# Reading a Charged-Rimmed Hydrophobic Face: A Small Binder on a Sigma Factor

The target is a sigma-70 family RNA polymerase sigma factor from Candidatus Phytoplasma stylosanthis, possibly one domain of it. Sigma factors guide RNA polymerase to promoters. The binder is a 63-residue minibinder.

Target sequence: MIKKAFLKKAKTRETEKLLTLFLKDKKNLKLRDKIIKNYEEFVWKMVHSFQYYPKVIEKQDLFQEGILGLPKVLHKYEDIRYSFLNYAIDIIKSNLRELIRKCHIP

Starting binder sequence: EEDYSGLLRWLMERQRRRARRFFRSRGLDPDALDEAVARRGNFPPTLAGHREFREFIREFLRR

The site poses a mixed chemical problem. Target residues Ile36, Phe63, Ile67, Leu68 and Pro71 offer a greasy surface, while charged residues crowd around it: Arg32, Lys37 and Lys72 are basic, and Asp33, Glu40, Glu58 and Asp61 are acidic. A binder must cover the first group without mishandling the second. The starting design meets the site mainly with its first helix, helped by an N-terminal loop and its third helix.

Both the structures and the outcomes below are computed, not measured: each effect is read from a predicted complex, judged at the binding interface. Whether any of these designs binds in reality is unknown. Each candidate is compared with the parent, the best design so far.

## 1. Glu2→Gln + Leu47→Ile

I'd call Glu2→Gln + Leu47→Ile neutral for predicted binding to the target. The parent remains the starting design. In the N-terminal loop, Glu2 packs on target His75; Gln2 keeps that contact and adds a hydrogen bond to it. In helix 3, residue 47 only grazes target Leu68 before and after. The tie probably reflects how mild both swaps are: one polar side chain for another, one aliphatic for another.

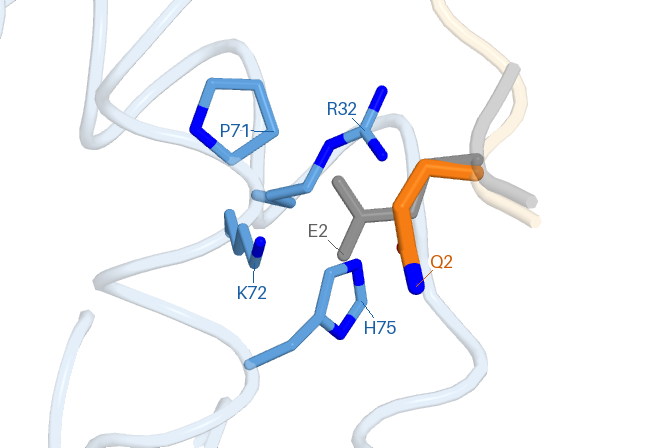
Glu2→Gln near target residues Arg32, Pro71, Lys72 and His75, with the old side chain gray, the new one orange and the target's residues blue. Here and below, any dashes link polar atoms that lie close in one sampled model; the text goes by what most predictions agree on, which may be fewer bonds.

## 2. Trp10→Arg + Arg18→Ser

A change is made to the binder: Trp10→Arg + Arg18→Ser. The predicted outcome for binding is no real change, and the parent is kept. Both positions lie on helix 1. Trp10 packs on target Lys37, Glu40 and Ile67, whereas Arg10 finds no stable partner. Ser18 still packs on target Gln60, as Arg18 does, and hydrogen-bonds to target Glu58. The binder also shifts: Leu7 loses target Asp33, Ile36 and Pro71, while Tyr4 gains Arg32 and His50 gains Leu68. These new contacts may offset the losses, but they do not fully explain the tie.

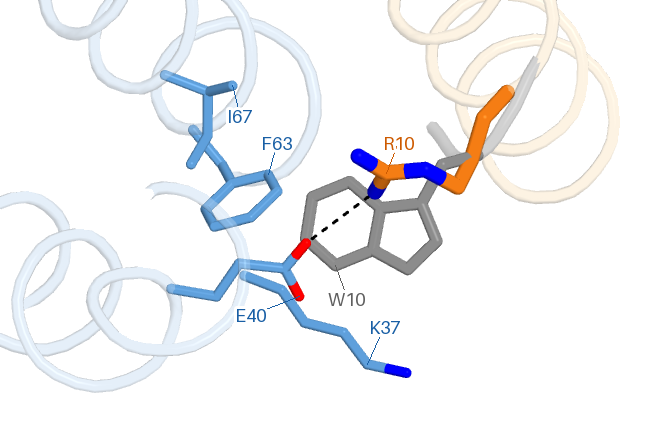
Trp10→Arg beside target residues Lys37, Glu40, Phe63 and Ile67.

## 3. Glu2→Pro + Arg54→Val

Tried Glu2→Pro + Arg54→Val; binding to the target rises, per model. Both mutations are carried forward in a new parent. In the loop, Glu2 rests on target His75, while Pro2 packs on target Pro71 and Lys72. In helix 3, Arg54 gives up a salt bridge with target Asp61, and Val54 makes only marginal contact there. A plausible contributor is the nonpolar proline meeting nonpolar Pro71, though the pair does not show which mutation brings the gain.

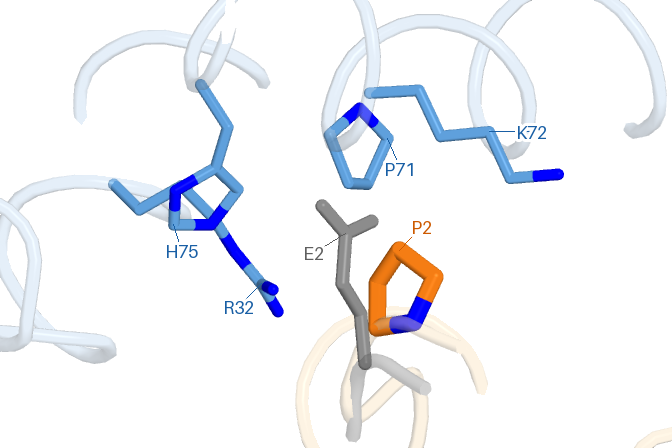
Glu2→Pro near target residues Arg32, Pro71, Lys72 and His75.

## 4. Leu8→Trp + Arg14→Glu

Relative to the parent, Leu8→Trp + Arg14→Glu makes the binder a far poorer predicted binder of the target. The parent stands. On helix 1, Leu8 packs on target Leu68, and Arg14 packs on target Phe63 and forms a salt bridge with target Glu40. The candidate has no reliably placed interface, so its new contacts cannot be read. Glu14 would put a negative charge where the parent pairs a positive one with Glu40, and that repulsion likely hurts; the effect of Trp8 cannot be separated.

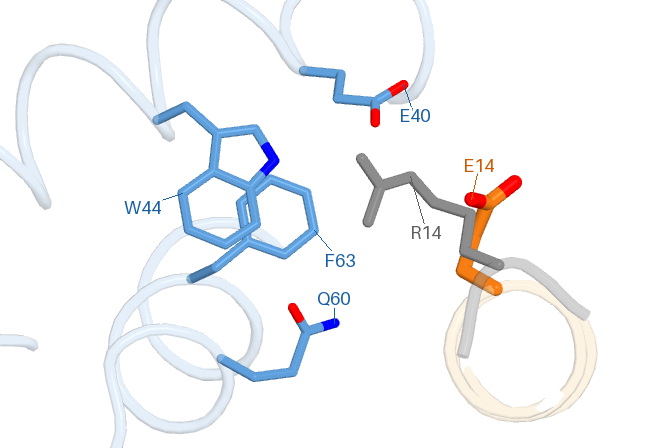
Arg14→Glu with target residues Glu40, Trp44, Gln60 and Phe63.

## 5. Tyr4→Trp + Arg14→Val

I'd call Tyr4→Trp + Arg14→Val a clear loser for predicted binding to the target, by a large margin. The parent is unchanged. At the start of helix 1, Trp4 retains Tyr4's packing on target Leu68 and Pro71. Val14 still touches target Phe63 but loses the salt bridge with Glu40. Nearby, Pro2 lets go of target Pro71 and Lys72, and Asp3 of Leu29, although binder Arg17 now pairs with Glu40. Trp4's extra bulk may disturb the neighboring loop, but the contacts alone do not account for so large a drop.

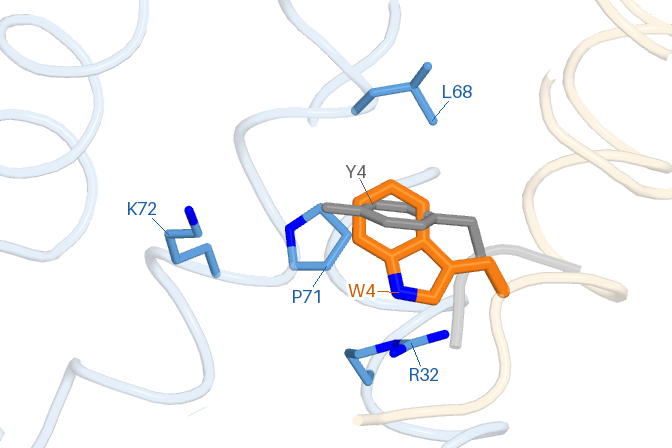
Tyr4→Trp among target residues Arg32, Leu68, Pro71 and Lys72.

## 6. Arg14→Gln + Arg58→Leu

A change is made to the binder: Arg14→Gln + Arg58→Leu. The predicted outcome for binding is a steep decline, so the parent stays. On helix 1, Gln14 replaces Arg14's salt bridge with target Glu40 by a hydrogen bond and loses the packing on Phe63. On helix 3, Arg58 forms salt bridges with target Glu58 and Asp61; Leu58 only packs on Glu58. Neutral leucine cannot answer those two acids, which probably contributes, though the two mutations are not separated.

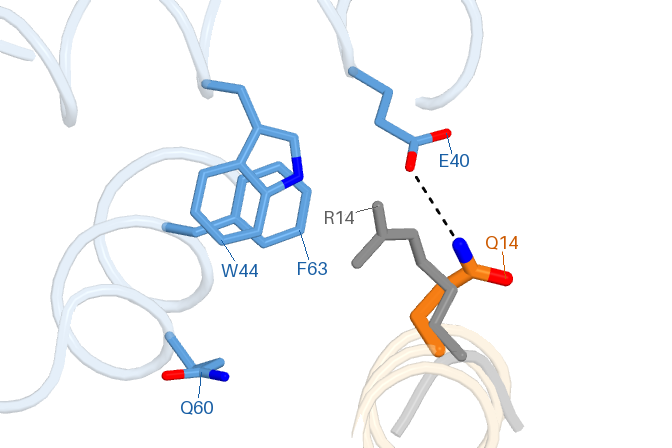
Arg14→Gln with target residues Glu40, Trp44, Gln60 and Phe63.

## 7. Leu7→His + Arg18→Met

Tried Leu7→His + Arg18→Met; binding to the target drops sharply, per model. The parent is retained. Leu7, on helix 1, packs on target Asp33, Ile36, Ile67 and Pro71, and Arg18 packs on target Gln60. With both changed, the model no longer settles on a trustworthy arrangement. The more polar histidine is probably a poor substitute for leucine against Ile36 and Ile67, but Met18 changes at the same time.

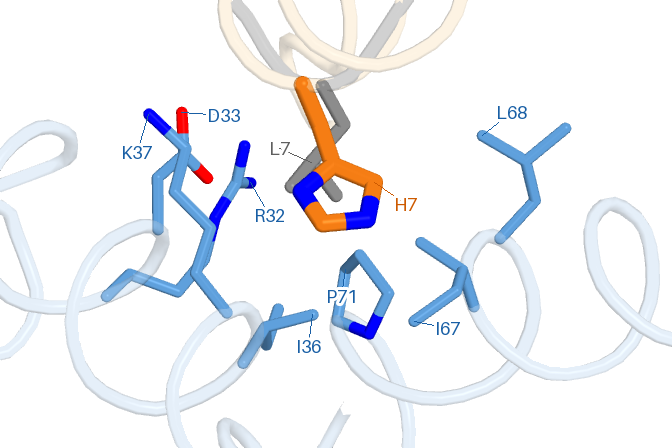
Leu7→His, laid onto the parent's pose, with target residues Arg32, Asp33, Ile36, Lys37, Ile67, Leu68 and Pro71.

## 8. Glu1→Gln + Leu47→Glu

Relative to the parent, Glu1→Gln + Leu47→Glu makes the binder a plainly poorer predicted binder of the target. Neither mutation is kept. In the loop, Glu1 lightly touches target Lys72, and Gln1 loses even that. In helix 3, Leu47 skims target Leu68, while Glu47 makes no lasting contact. A charged glutamate is likely a poor match beside nonpolar Leu68, although the loss of Glu1's negative charge near Lys72 may matter too.

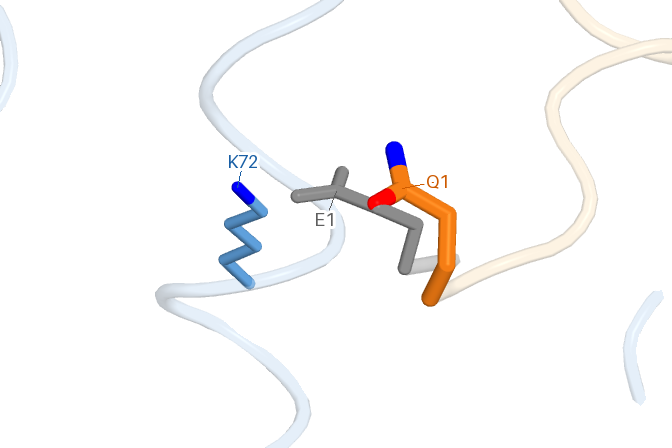
Glu1→Gln near target residue Lys72.

## 9. Tyr4→Asp + Arg14→Gln

I'd call Tyr4→Asp + Arg14→Gln a loser for predicted binding to the target, and a heavy one. The parent holds. Tyr4 packs on target Leu68 and Pro71; Asp4 abandons both for a salt bridge with target Arg32. Gln14 barely reaches target Glu40, where Arg14 forms a salt bridge. Pro2 also loses target Pro71 and Lys72, and Arg58 its packing on Glu58. The new charge pair at position 4 probably does not repay the lost nonpolar contact, with Gln14 a possible further cost.

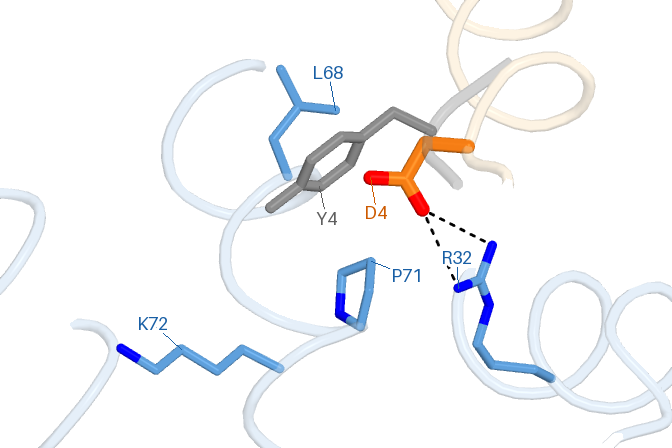
Tyr4→Asp among target residues Arg32, Leu68, Pro71 and Lys72.

## 10. Leu7→Phe + Arg18→Ala

A change is made to the binder: Leu7→Phe + Arg18→Ala. The predicted outcome for binding is a large decline, and the parent is kept. Phe7 still packs on target Ile36, Ile67 and Pro71, and adds Leu68, but leaves Asp33. Ala18 keeps its contact with target Gln60. Around them, Pro2 loses Pro71 and Lys72, and Tyr4 loses Leu68. Phenylalanine is nonpolar like leucine but larger, so crowding at position 7 is a reasonable inference, not an isolated cause.

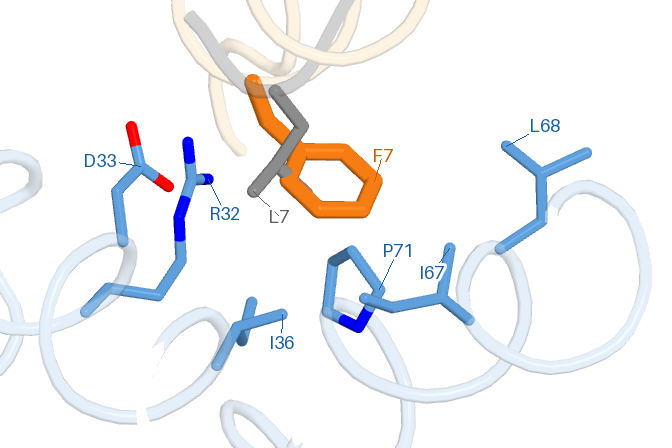
Leu7→Phe with target residues Arg32, Asp33, Ile36, Ile67, Leu68 and Pro71.

## 11. Asp3→Tyr + Leu11→Trp

Tried Asp3→Tyr + Leu11→Trp; binding to the target falls far, per model. The parent persists. In the loop, Asp3 packs on target Leu29, and its backbone hydrogen-bonds to target Arg32. On helix 1, Leu11 packs on target Phe63, Gln64, Ile67 and Leu68. The candidate yields no dependable placement of either new side chain. Tryptophan is much larger than leucine and may not fit among so many neighbors, but Tyr3 could share the blame.

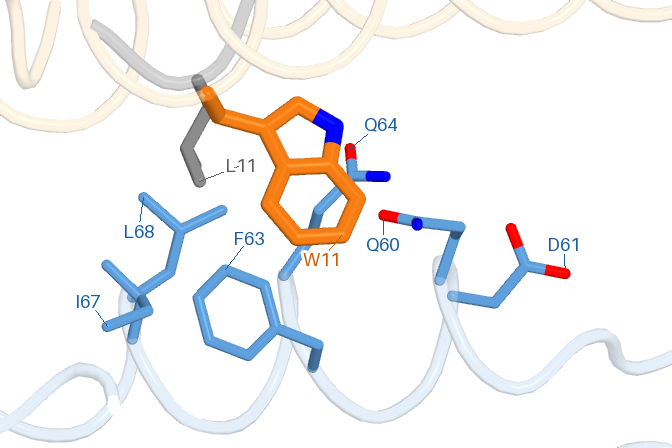
Leu11→Trp, laid onto the parent's pose, with target residues Gln60, Asp61, Phe63, Gln64, Ile67 and Leu68.

## 12. Glu1→Arg + Arg18→Lys

Relative to the parent, Glu1→Arg + Arg18→Lys makes the binder a much poorer predicted binder of the target. The parent is not replaced. Glu1 sits in the loop at the edge of target Lys72, and Arg18 packs on target Gln60 from helix 1. The candidate's interface is too uncertain to give new contacts. Arg1 brings a positive charge toward positive Lys72, a likely penalty, whereas Lys18 at least preserves the charge of Arg18.

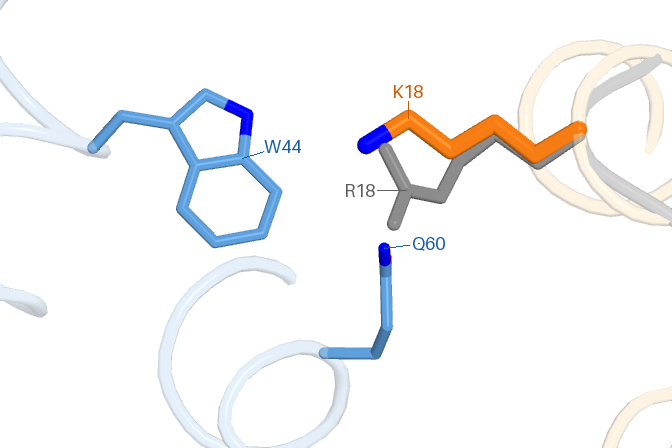
Arg18→Lys, laid onto the parent's pose, with target residues Trp44 and Gln60.

## 13. Arg14→His + Gln15→Leu

I'd call Arg14→His + Gln15→Leu a loser for predicted binding to the target, by a plain margin. The parent stays in place. His14 trades the salt bridge with target Glu40 for a hydrogen bond, keeps Phe63 and adds Trp44. Leu15 packs on target Gln60, which Gln15 only brushes along with Gln64. Meanwhile Pro2 loses Pro71 and Lys72, and Arg58 loses its packing on Glu58. Leucine's inability to hydrogen-bond with the polar glutamines may count against it, but the local gains leave the decline only partly explained.

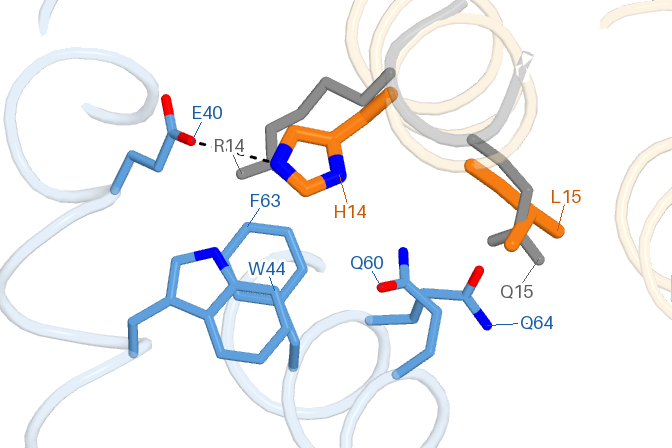
Arg14→His + Gln15→Leu with target residues Glu40, Trp44, Gln60, Phe63 and Gln64.

## 14. Asp3→Tyr + Arg18→Gln

A change is made to the binder: Asp3→Tyr + Arg18→Gln. The predicted outcome for binding is a severe decline; the parent remains. Tyr3 keeps the backbone hydrogen bond to target Arg32, and its side chain packs on target Pro71 and His75 and hydrogen-bonds to the backbone of Pro71. Gln18 barely meets target Gln60. The whole binder shifts, and Pro2 loses Pro71 and Lys72. The bulky tyrosine probably displaces Pro2 from Pro71, so its own new contacts come at a price.

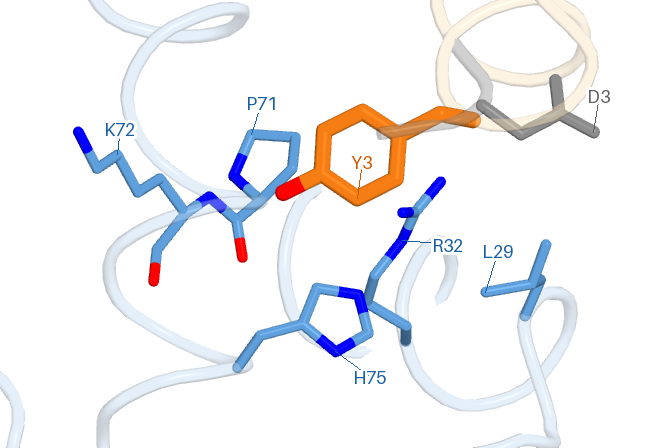
Asp3→Tyr among target residues Leu29, Arg32, Pro71, Lys72 and His75.

## 15. Arg18→Gln + Leu47→Met

Tried Arg18→Gln + Leu47→Met; binding to the target holds steady, per model. With no gain, the parent is kept. Gln18 exchanges Arg18's packing on target Gln60 for a hydrogen bond to it. In helix 3, Met47 packs on target Leu68, which Leu47 only skims. Each new side chain likely suits its partner: polar with polar, nonpolar with nonpolar. Since Gln18 is tolerated here, suspicion for the preceding decline leans toward Tyr3.

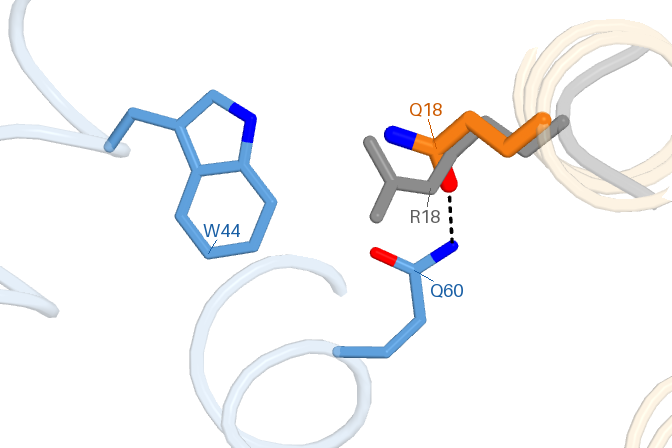
Arg18→Gln with target residues Trp44 and Gln60.

## 16. Gln15→Arg + Arg58→Lys

Relative to the parent, Gln15→Arg + Arg58→Lys makes the binder a better predicted binder of the target. Both mutations enter the new parent. On helix 1, Gln15 barely touches target Gln60 and Gln64; Arg15 forms salt bridges with target Glu58 and Asp61, packs on Gln60 and hydrogen-bonds to Gln64. On helix 3, Lys58 keeps the packing on Glu58 and the salt bridge with Asp61, but not the one with Glu58. Placing a positive charge at position 15 opposite two acids is the likeliest source of the gain, though the pair is not tested separately.

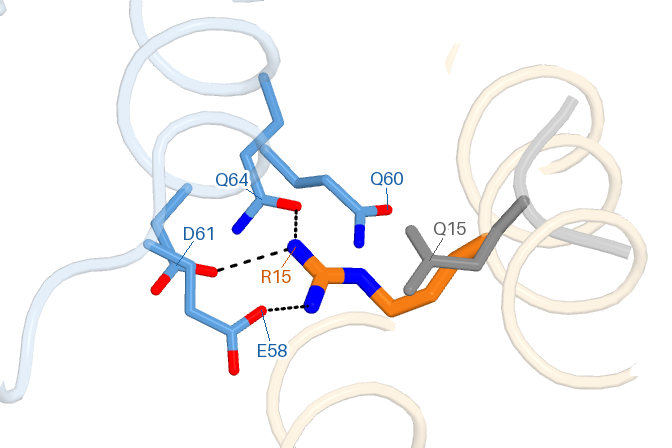
Gln15→Arg with target residues Glu58, Gln60, Asp61 and Gln64.

## 17. Leu7→Ile + Arg15→Lys

I'd call Leu7→Ile + Arg15→Lys a loser for predicted binding to the target, again by a wide margin. The parent is unchanged. Ile7 keeps target Asp33 and Ile36 but loses Ile67 and Pro71. Lys15 only grazes Gln60, giving up both salt bridges and the hydrogen bond to Gln64. Trp10 and Leu11 also lose Phe63. Lysine carries the same charge as arginine, so charge alone evidently does not secure these contacts; the drop probably reflects losses at both positions.

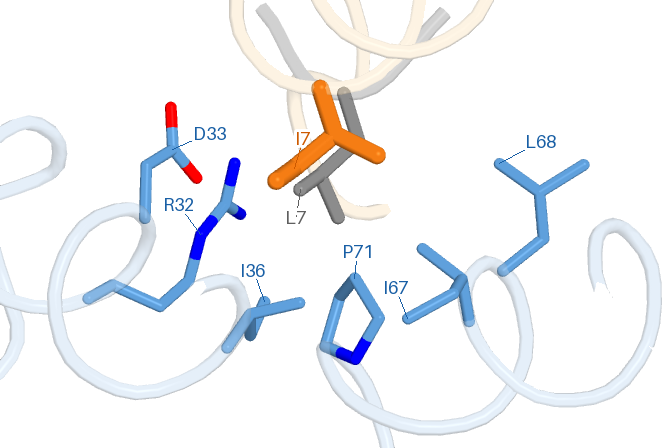
Leu7→Ile with target residues Arg32, Asp33, Ile36, Ile67, Leu68 and Pro71.

## 18. Tyr4→Leu + Arg14→Leu

A change is made to the binder: Tyr4→Leu + Arg14→Leu. The predicted outcome for binding is essentially no change, so the parent is retained. Leu4 keeps target Pro71 but loses Leu68. Leu14 keeps Phe63 but loses the salt bridge with Glu40. Glu1 drops its salt bridge with Lys72, and Pro2 leaves Pro71 and Lys72, while Arg18 gains Trp44. Leucine's nonpolar character may preserve enough at both positions, yet the contacts would suggest a loss, and the tie is not fully explained.

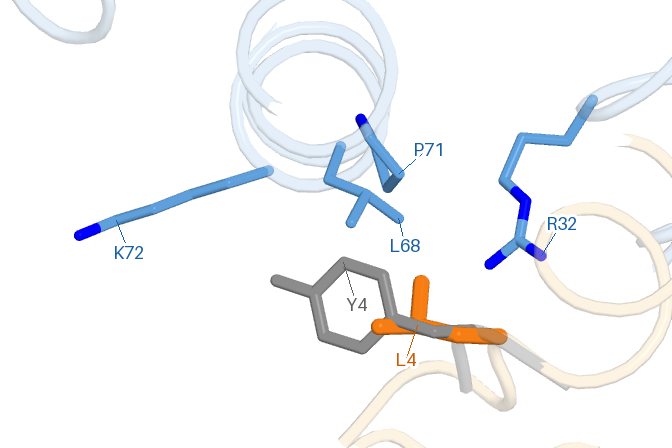
Tyr4→Leu among target residues Arg32, Leu68, Pro71 and Lys72.

## What this target wants from a binder

The overall best design is the parent carrying Glu2→Pro, Arg54→Val, Gln15→Arg and Arg58→Lys. It is predicted to bind far better than the starting design.

Final binder sequence: EPDYSGLLRWLMERRRRRARRFFRSRGLDPDALDEAVARRGNFPPTLAGHREFVEFIKEFLRR

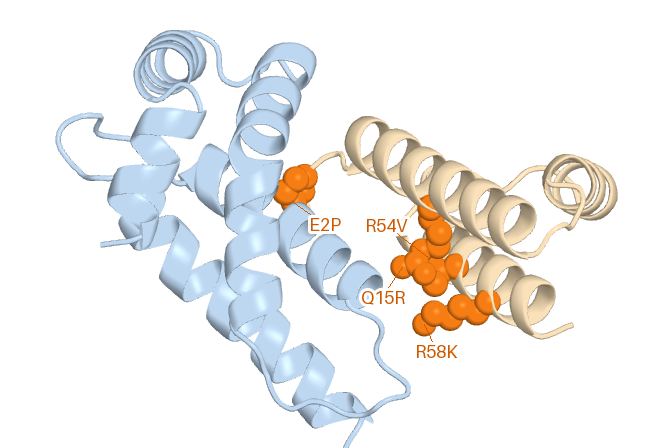
The whole final complex, with the target pale blue, the binder pale orange and the side chains that differ from the start as orange spheres.

The predictions favor a nonpolar core on helix 1. Leu7, Leu8 and Leu11 cover target Ile36, Phe63, Ile67, Leu68 and Pro71. Every replacement tried at these positions accompanies a large decline, always beside a second mutation, so leucine is the safest choice, not a proven requirement. Position 4 also favors a nonpolar contact: Tyr and Leu serve, while Asp and Trp fare badly in their pairings.

Around that core, charge should be complementary. Arg15 and Lys58 suit target Glu58 and Asp61, and Glu1 suits Lys72. Arg14 pairs with Glu40, but the tie with Leu14 shows that this salt bridge is not strictly needed in the model; Glu14 is best avoided. In the loop, Pro2 suits Pro71, and a compact Asp3 looks safer than Tyr3.

Other positions are more forgiving. Gln18 and Ser18 each appear in a tie, as does Arg10 in place of Trp10. Position 47 accepts Ile or Met beside Leu68, but Glu there accompanies a decline. The broad counsel is to keep the greasy center well filled without overfilling it, set basic side chains against the acids, and avoid like charges facing each other.